On bacterial adenylosuccinate synthetase, the nanobody covers a patch where a helix lies beside β-strands and their flanking loops. All structures here are models, and the changes in binding are computed estimates that no experiment has checked.

The target sequence is MGEGPFPTEIKDSLGEKIREKGGEYGATTGRPRRCGWLDMVALRYAARINGFSGIVLTKLDILDDLDKIKICTAYRFEGKLYEEFPKELSILEKCEPVYEEVRGWKENTSGIKSFEKLPSAAQAYIKEIERMLNVKVRIISSGQKRDELIMRGEIF

The starting nanobody is QVQLQESGGGLVQAGGSLRLSCAASGRTSDINAMGWFRQAPGKEREFVAAILSSGGYKKYVDSVKGRFTISRDNSKNTVYLEMNSLKPEDTAVYYCGANNLQLFILPAELSYGYWGQGTQVTVSS

This is the structural model for those sequences.
Amino acid sequence: MGEGPFPTEIKDSLGEKIREKGGEYGATTGRPRRCGWLDMVALRYAARINGFSGIVLTKLDILDDLDKIKICTAYRFEGKLYEEFPKELSILEKCEPVYEEVRGWKENTSGIKSFEKLPSAAQAYIKEIERMLNVKVRIISSGQKRDELIMRGEIF
Amino acid sequence: QVQLQESGGGLVQAGGSLRLSCAASGRTSDINAMGWFRQAPGKEREFVAAILSSGGYKKYVDSVKGRFTISRDNSKNTVYLEMNSLKPEDTAVYYCGANNLQLFILPAELSYGYWGQGTQVTVSS
């Protein structure tokens, strides 16, 4: 998702808060970075072309303070829905994301090391990702420490 | 905003060893994983190894397991690829990539938004 089109970018005050929390773990410059809602259109494409059996979710804890979390499930461009990643850059530049919302959890997840100890809303968020991708989230991190990982299997 | 510089490539005899380094600079706090990919002449770029920024998880392509080790120094800005028991088929340009996504597929090239210029590794028989 580097510096190109970013259909799900969060540009409002919420985005500023998420950027600040995400940067707290080691940023020395403090410059704003781009952040955005989870984009299933892009991620399904990446999973399909690579044939992978596992996904990594990092920095789960940057979502801990949210009431609602959005997941982009399609792009809308000129009245059409695109559930598959479009080949044309012009669509990516001009499309609008279509979101589904899930509940946030409003609990601290940093340092949790087992899936079952995550807040139920966080578990539901991760299960929804798995449902939409038909691929397991194998590695979940929350916090910065080496051992602050939830392992649910190997990625192959 | 993130710049990656590979080093440590060179010419080596089969069975030999090399250590590649990748130094990251710029907005390095945004990096969630770093990895090595390689491209042999006339072939697609392929995954070699990756490591999470925490250091808690590493992944290798099967053909290099037991021979290559990816690591981070105590700084989260530099990763290494220790390559042992090198074979002629390891000959390639090796690229370092960096990932700044929250949710991603660790060995997928598409997960990496930042790339170095590459360093040549040549293994002669």

Residues are numbered sequentially along each chain, not by an antibody scheme. At the start, CDR3 runs along the target's strand around V56 and reaches the helix around A46, CDR2 lies on target I139 and M151, and CDR1 meets target R33 and K59. Each variant mutates the template, the best nanobody so far, and is compared with it. Residues belong to the nanobody unless marked as the target's.

What happens with N32→Q + G56→E + A108→I? Predicted binding is much weaker, and the template stays. N32 had hydrogen-bonded to target K59, G56 had grazed target R146, and A108 had rested on target N50 and F52. All three side chains grow, so crowding is plausible, but the variant has no reliable pose in which to check.

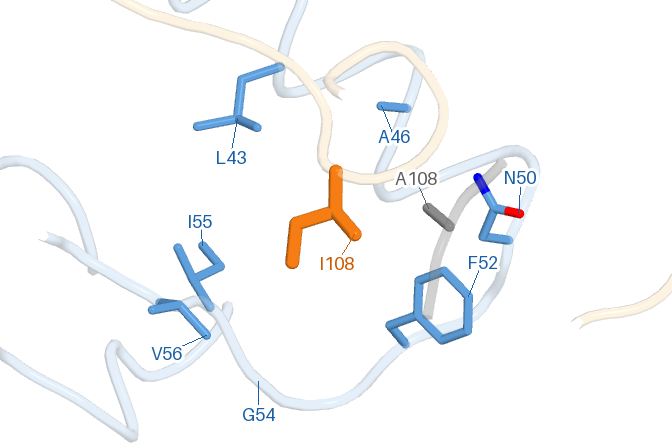
A108→I is laid onto the earlier design's pose near target A46, N50 and F52, with the old side chain gray, the new one orange and target residues blue. Dashes in these pictures mark polar contacts in a single prediction; the text counts only contacts that most of the models share.

How does S29→A + L103→I + I105→F fare? It ranks far worse and is dropped. In the template, S29 bonds to target K59 through its backbone, L103 reaches target L38, L43 and L57, and I105 lies against target L43 and A47. The CDR3 replacements stay hydrophobic but change shape, which may matter, though the model cannot place this variant with confidence.

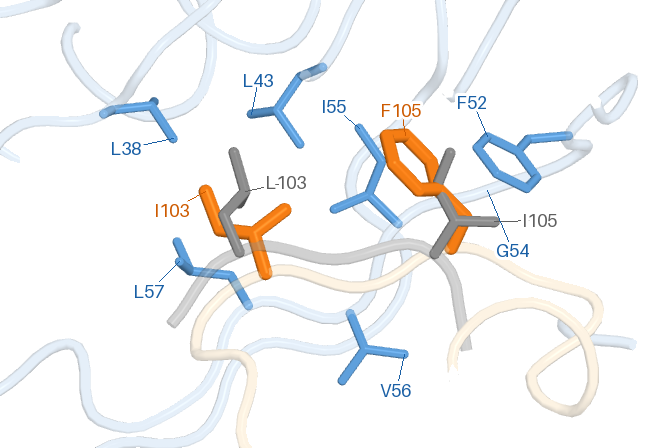
I105→F and L103→I are shown with target L38, L43, F52 and L57.

What does G56→Y + Q102→V + L110→Y do? Computed binding goes down sharply, leaving the template unchanged. Q102 had hydrogen-bonded to the backbone of target T58 and K59, which valine's side chain cannot do. The tyrosines also add bulk where G56 neared target R146 and L110 met target Y45 and A46. With no trustworthy pose, any of these could be responsible.

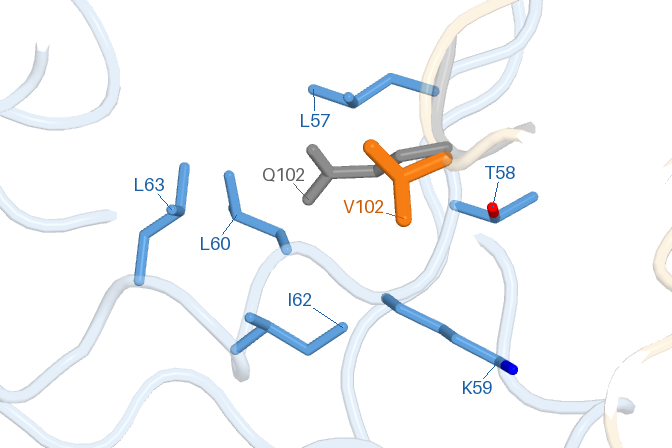
Q102→V is shown beside target L57, T58 and K59.

And S54→A + L103→T + P107→G? Predicted binding is stronger, and this variant becomes the template. T103 keeps only target L38 from leucine's broad hydrophobic contact, G107 gives up proline's packing on target F52 and I155, and position 54 remains peripheral. Elsewhere, G55 gains a backbone hydrogen bond with target R146. Smaller CDR3 residues may let the loops settle differently, but the lost packing does not itself explain the gain.

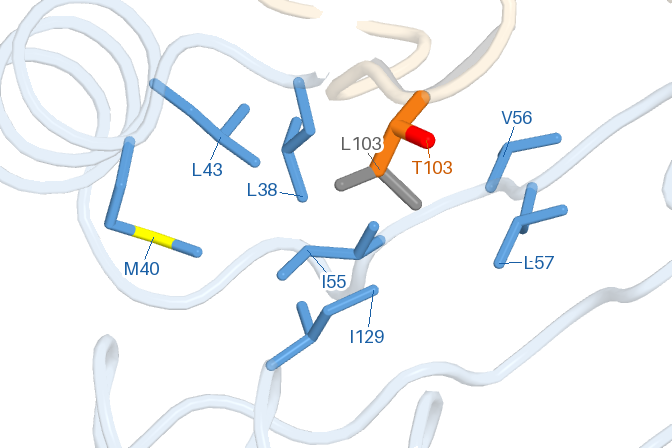
L103→T is shown among target L38, L43, I55 and L57.

What comes of S29→K + N32→W? The pair ranks worse and is set aside. K29, where serine had barely reached the target, makes a backbone hydrogen bond to target R146. W32 spreads over target T58, S141, R146 and L149, but loses asparagine's hydrogen bond to target K59, and the G55 bond disappears too. The extra surface seems not to repay the polar contacts it displaces.

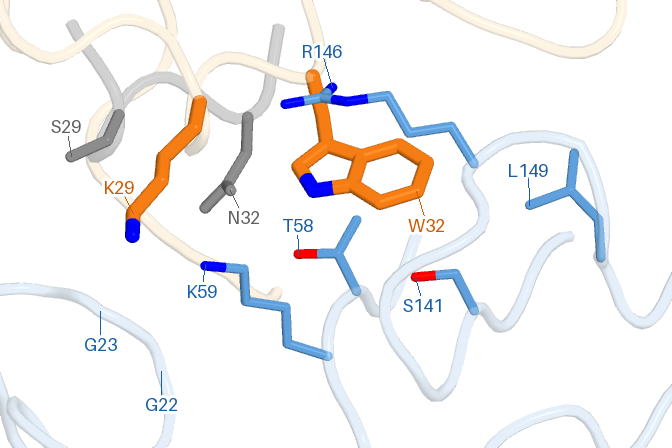
N32→W and S29→K are shown near target T58, K59, R146 and L149.

How about A108→S + L110→A? This is predicted to improve binding, and both mutations enter the template. S108 keeps alanine's contact with target N50 and adds packing and a hydrogen bond to the backbone of target A46. A110 still rests on target Y45 and A46, though it no longer reaches target I49. Small side chains appear to suit this helix face, with serine's hydroxyl a plausible contributor.

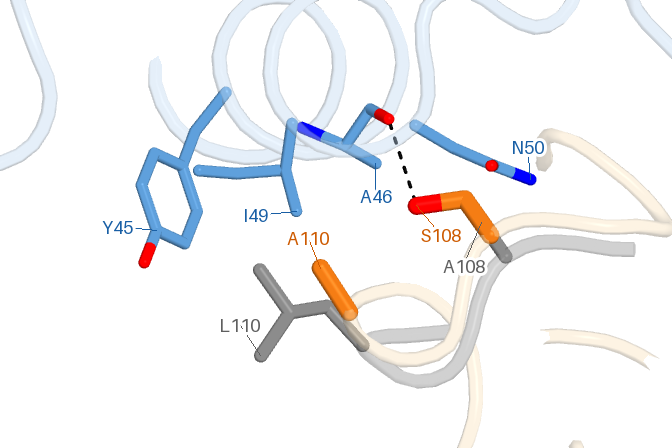
L110→A and A108→S are shown against target Y45, A46, I49 and N50.

Where does L52→I + N99→T + L106→P lead? Computed binding goes up, and all three are carried forward. I52 keeps target V56 but releases target I139, while position 99 has no lasting contact before or after. P106 rests on target V56, which leucine only brushed, and neighboring I105 now reaches target G54. Proline restricts the backbone and may hold CDR3 in a fitting shape, although its effect is not isolated.

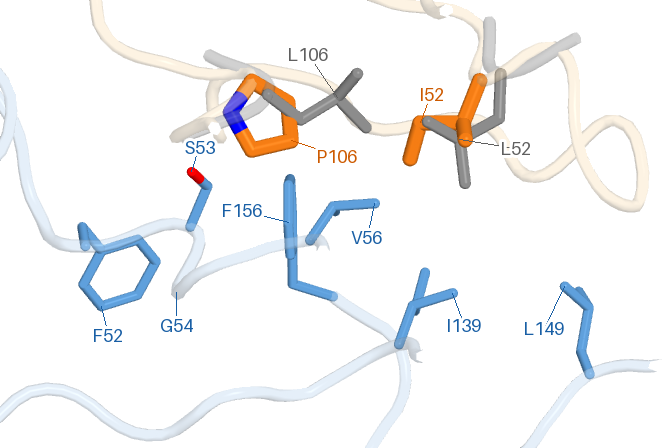
L52→I and L106→P are shown around target G54, V56 and I139.

What follows from Y57→V + F104→L + S108→H? The variant ranks far below the template and is discarded. Y57 had covered target I139, M151 and I155, F104 had lain on target V56 and T58, and S108 had bonded to target A46. Losing aromatic surface while enlarging position 108 could spoil the fit, but no dependable pose emerges to show it.

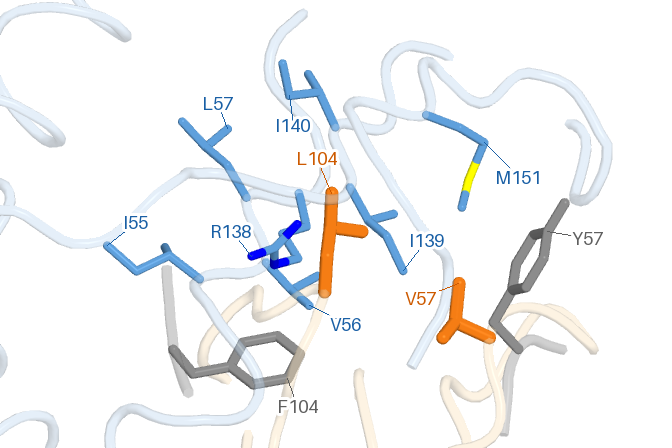
F104→L and Y57→V are laid onto the earlier design's pose near target V56, I139 and M151.

What is the effect of R27→D + S108→Q + E109→L? Predicted binding is far weaker, so none is kept. D27 loses arginine's packing on target R31, and position 109 stays marginal. Q108 hydrogen-bonds to target N50 instead of target A46, while G107 loses its own bond to target N50 and I105 leaves target A46 and G54. The longer glutamine may push the loop off its seat.

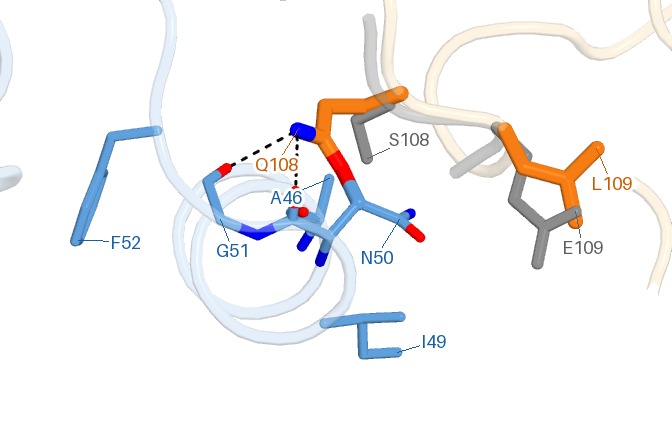
S108→Q and E109→L are shown beside target A46, I49 and N50.

How does the design respond to F104→L + Y114→H? Computed binding drops steeply, and the template holds. F104 had paired its backbone with target V56 while packing on target V56 and T58, and Y114 had touched target G2. No convincing pose remains. Both variants carrying L104 end this way, suggesting that the aromatic ring matters, though each has other mutations.

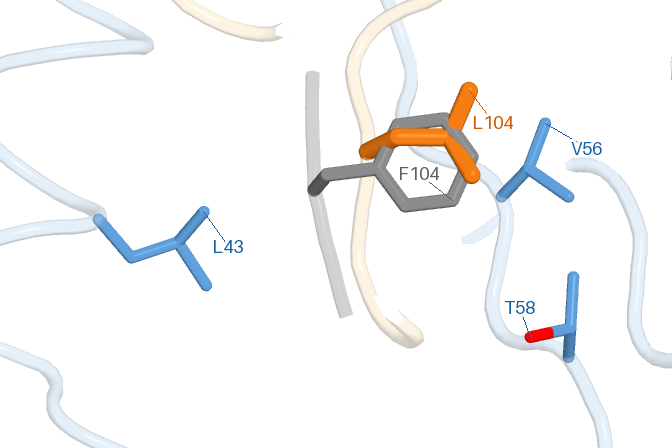
F104→L is shown with target L43, V56 and T58.

What about N100→K + I105→F? It is predicted to impair binding severely and is not adopted. K100 loses asparagine's faint touch on target M1 and G2. F105 trades target L43 for target N50, S53 and V135, but the pose shifts, and G107 loses its backbone bonds to target N50 and S53. The ring is probably too bulky here, consistent with the earlier F105 variant.

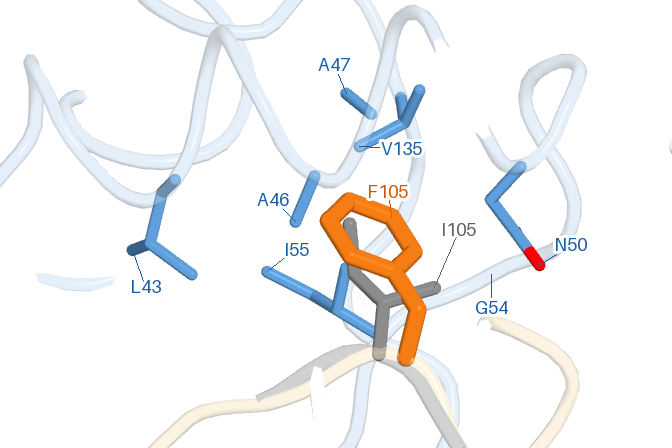
I105→F is shown among target L43, A46, A47, I55 and V135.

What does N32→L + I105→V bring? Predicted binding is weaker, and the template is retained. L32 touches target K59 but cannot offer asparagine's side-chain hydrogen bond. V105, a carbon shorter than isoleucine, keeps target A46 and A47 but no longer reaches target L43, G54 or I55. Either the missing bond or the underfilled pocket could account for the decline.

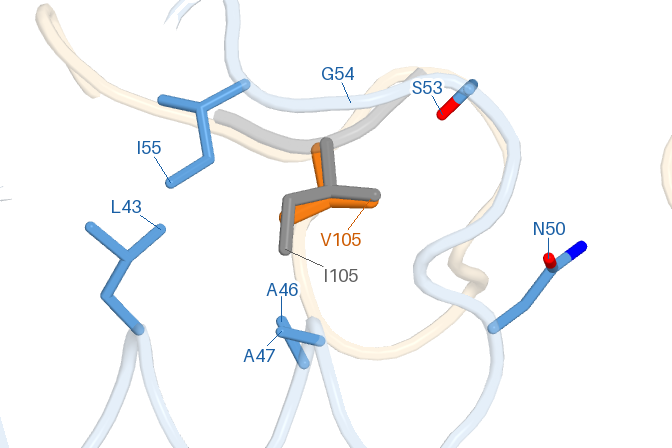
I105→V is shown with target L43, A46, A47, G54 and I55.

How does Y57→V + T103→L + P106→L turn out? It ranks much worse and is left behind. V57 keeps target I139 and M151 but loses target I155. L103 regains its original hydrophobic contacts, yet L106 only skims target V56, I105 leaves target G54 and I55, and G107 loses its bond to target N50. Restoring the leucines may unseat the rest of CDR3, though V57 could share the cost.

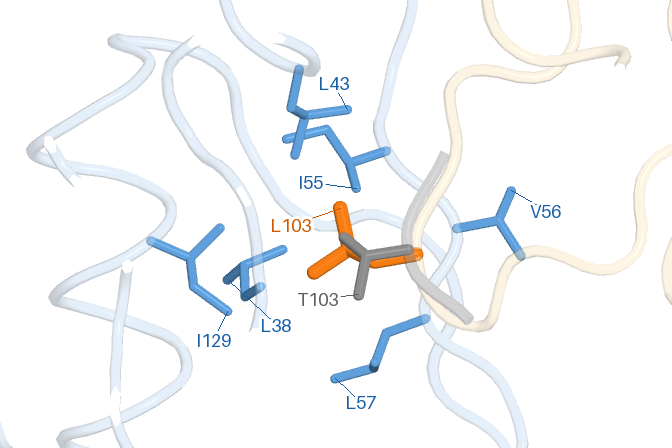
T103→L is shown among target L38, L43, I55 and L57.

And S29→I + G55→W + N100→I? Computed binding goes down, so the template stands. I29 exchanges packing on target G26 for a backbone bond to target R33, and I100 moves from the target's N-terminus to target F6. W55 covers target T58, S141, R146 and L149 but lacks glycine's backbone bond to target R146, and Q102 loses hydrogen bonds to target T58 and K59. As with W32, bulk over this patch seems to cost useful polar contacts.

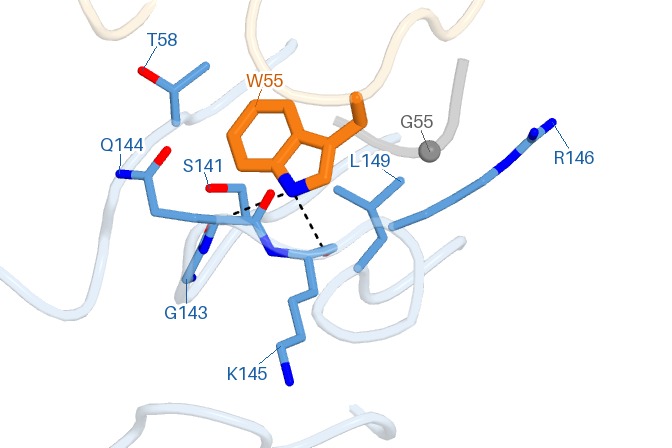
G55→W is shown against target T58, S141, R146 and L149.

What results from S108→T + A110→V + Y114→W? The variant ranks worse and is not taken up. T108 still touches target A46 and N50 but lacks serine's hydrogen bond, despite having a hydroxyl. V110 swaps target Y45 for target I49, and W114 loses tyrosine's contact with target G2. Branched side chains may sit less comfortably against the helix.

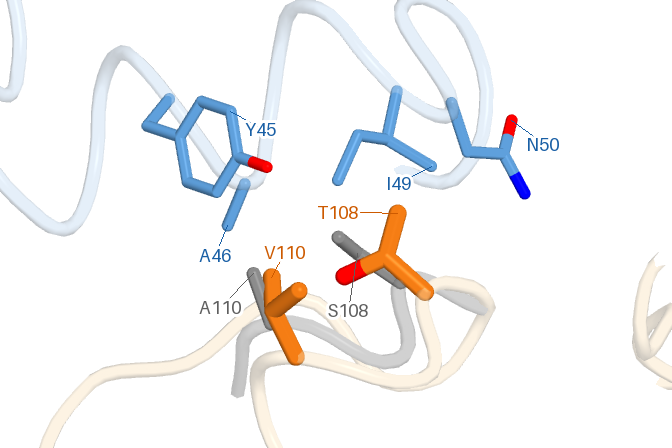
A110→V and S108→T are shown against target Y45, A46, I49 and N50.

The best design overall carries L52→I + S54→A + N99→T + L103→T + L106→P + P107→G + A108→S + L110→A. Its predicted binding is far stronger than the start's, and its interface is modeled with confidence.

Its sequence is QVQLQESGGGLVQAGGSLRLSCAASGRTSDINAMGWFRQAPGKEREFVAAIISAGGYKKYVDSVKGRFTISRDNSKNTVYLEMNSLKPEDTAVYYCGATNLQTFIPGSEASYGYWGQGTQVTVSS

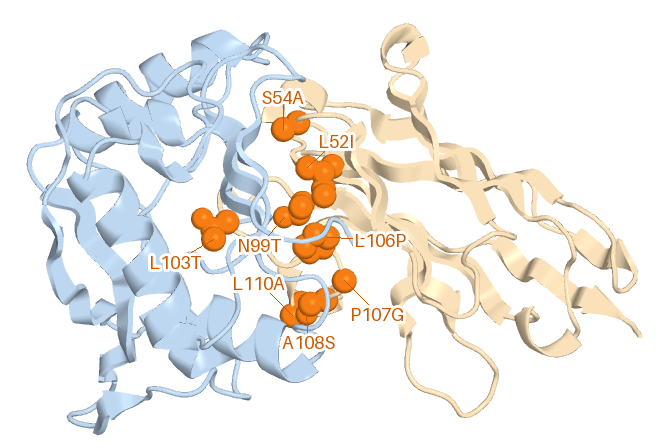
The final complex is shown with the target pale blue, the nanobody pale orange and side chains that differ from the start as orange spheres.

The predictions favor a binder whose CDR3 pairs with the target's strand at V56 and T58, using a polar glutamine at 102 and an aromatic ring at 104, with a medium-sized isoleucine at 105 filling the space by target L43, A47 and I55. Around these they prefer compact residues: T103, P106, G107 bonding to target N50 and S53, and S108 and A110 against the helix. The other loops contribute Y57 on the target's hydrophobic I139 and M151, N32 bonding to target K59, G55 bonding to target R146, and D30 in a salt bridge with target R33.

They disfavor a larger or smaller side chain at 105, anything bigger than serine at 108, loss of the rings at 57 and 104, and tryptophan at 32 or 55. Since mutations always came in groups, each preference is an inference, but together they suggest that preserving the hydrogen bonds and the seating of CDR3 counts for more than adding hydrophobic surface.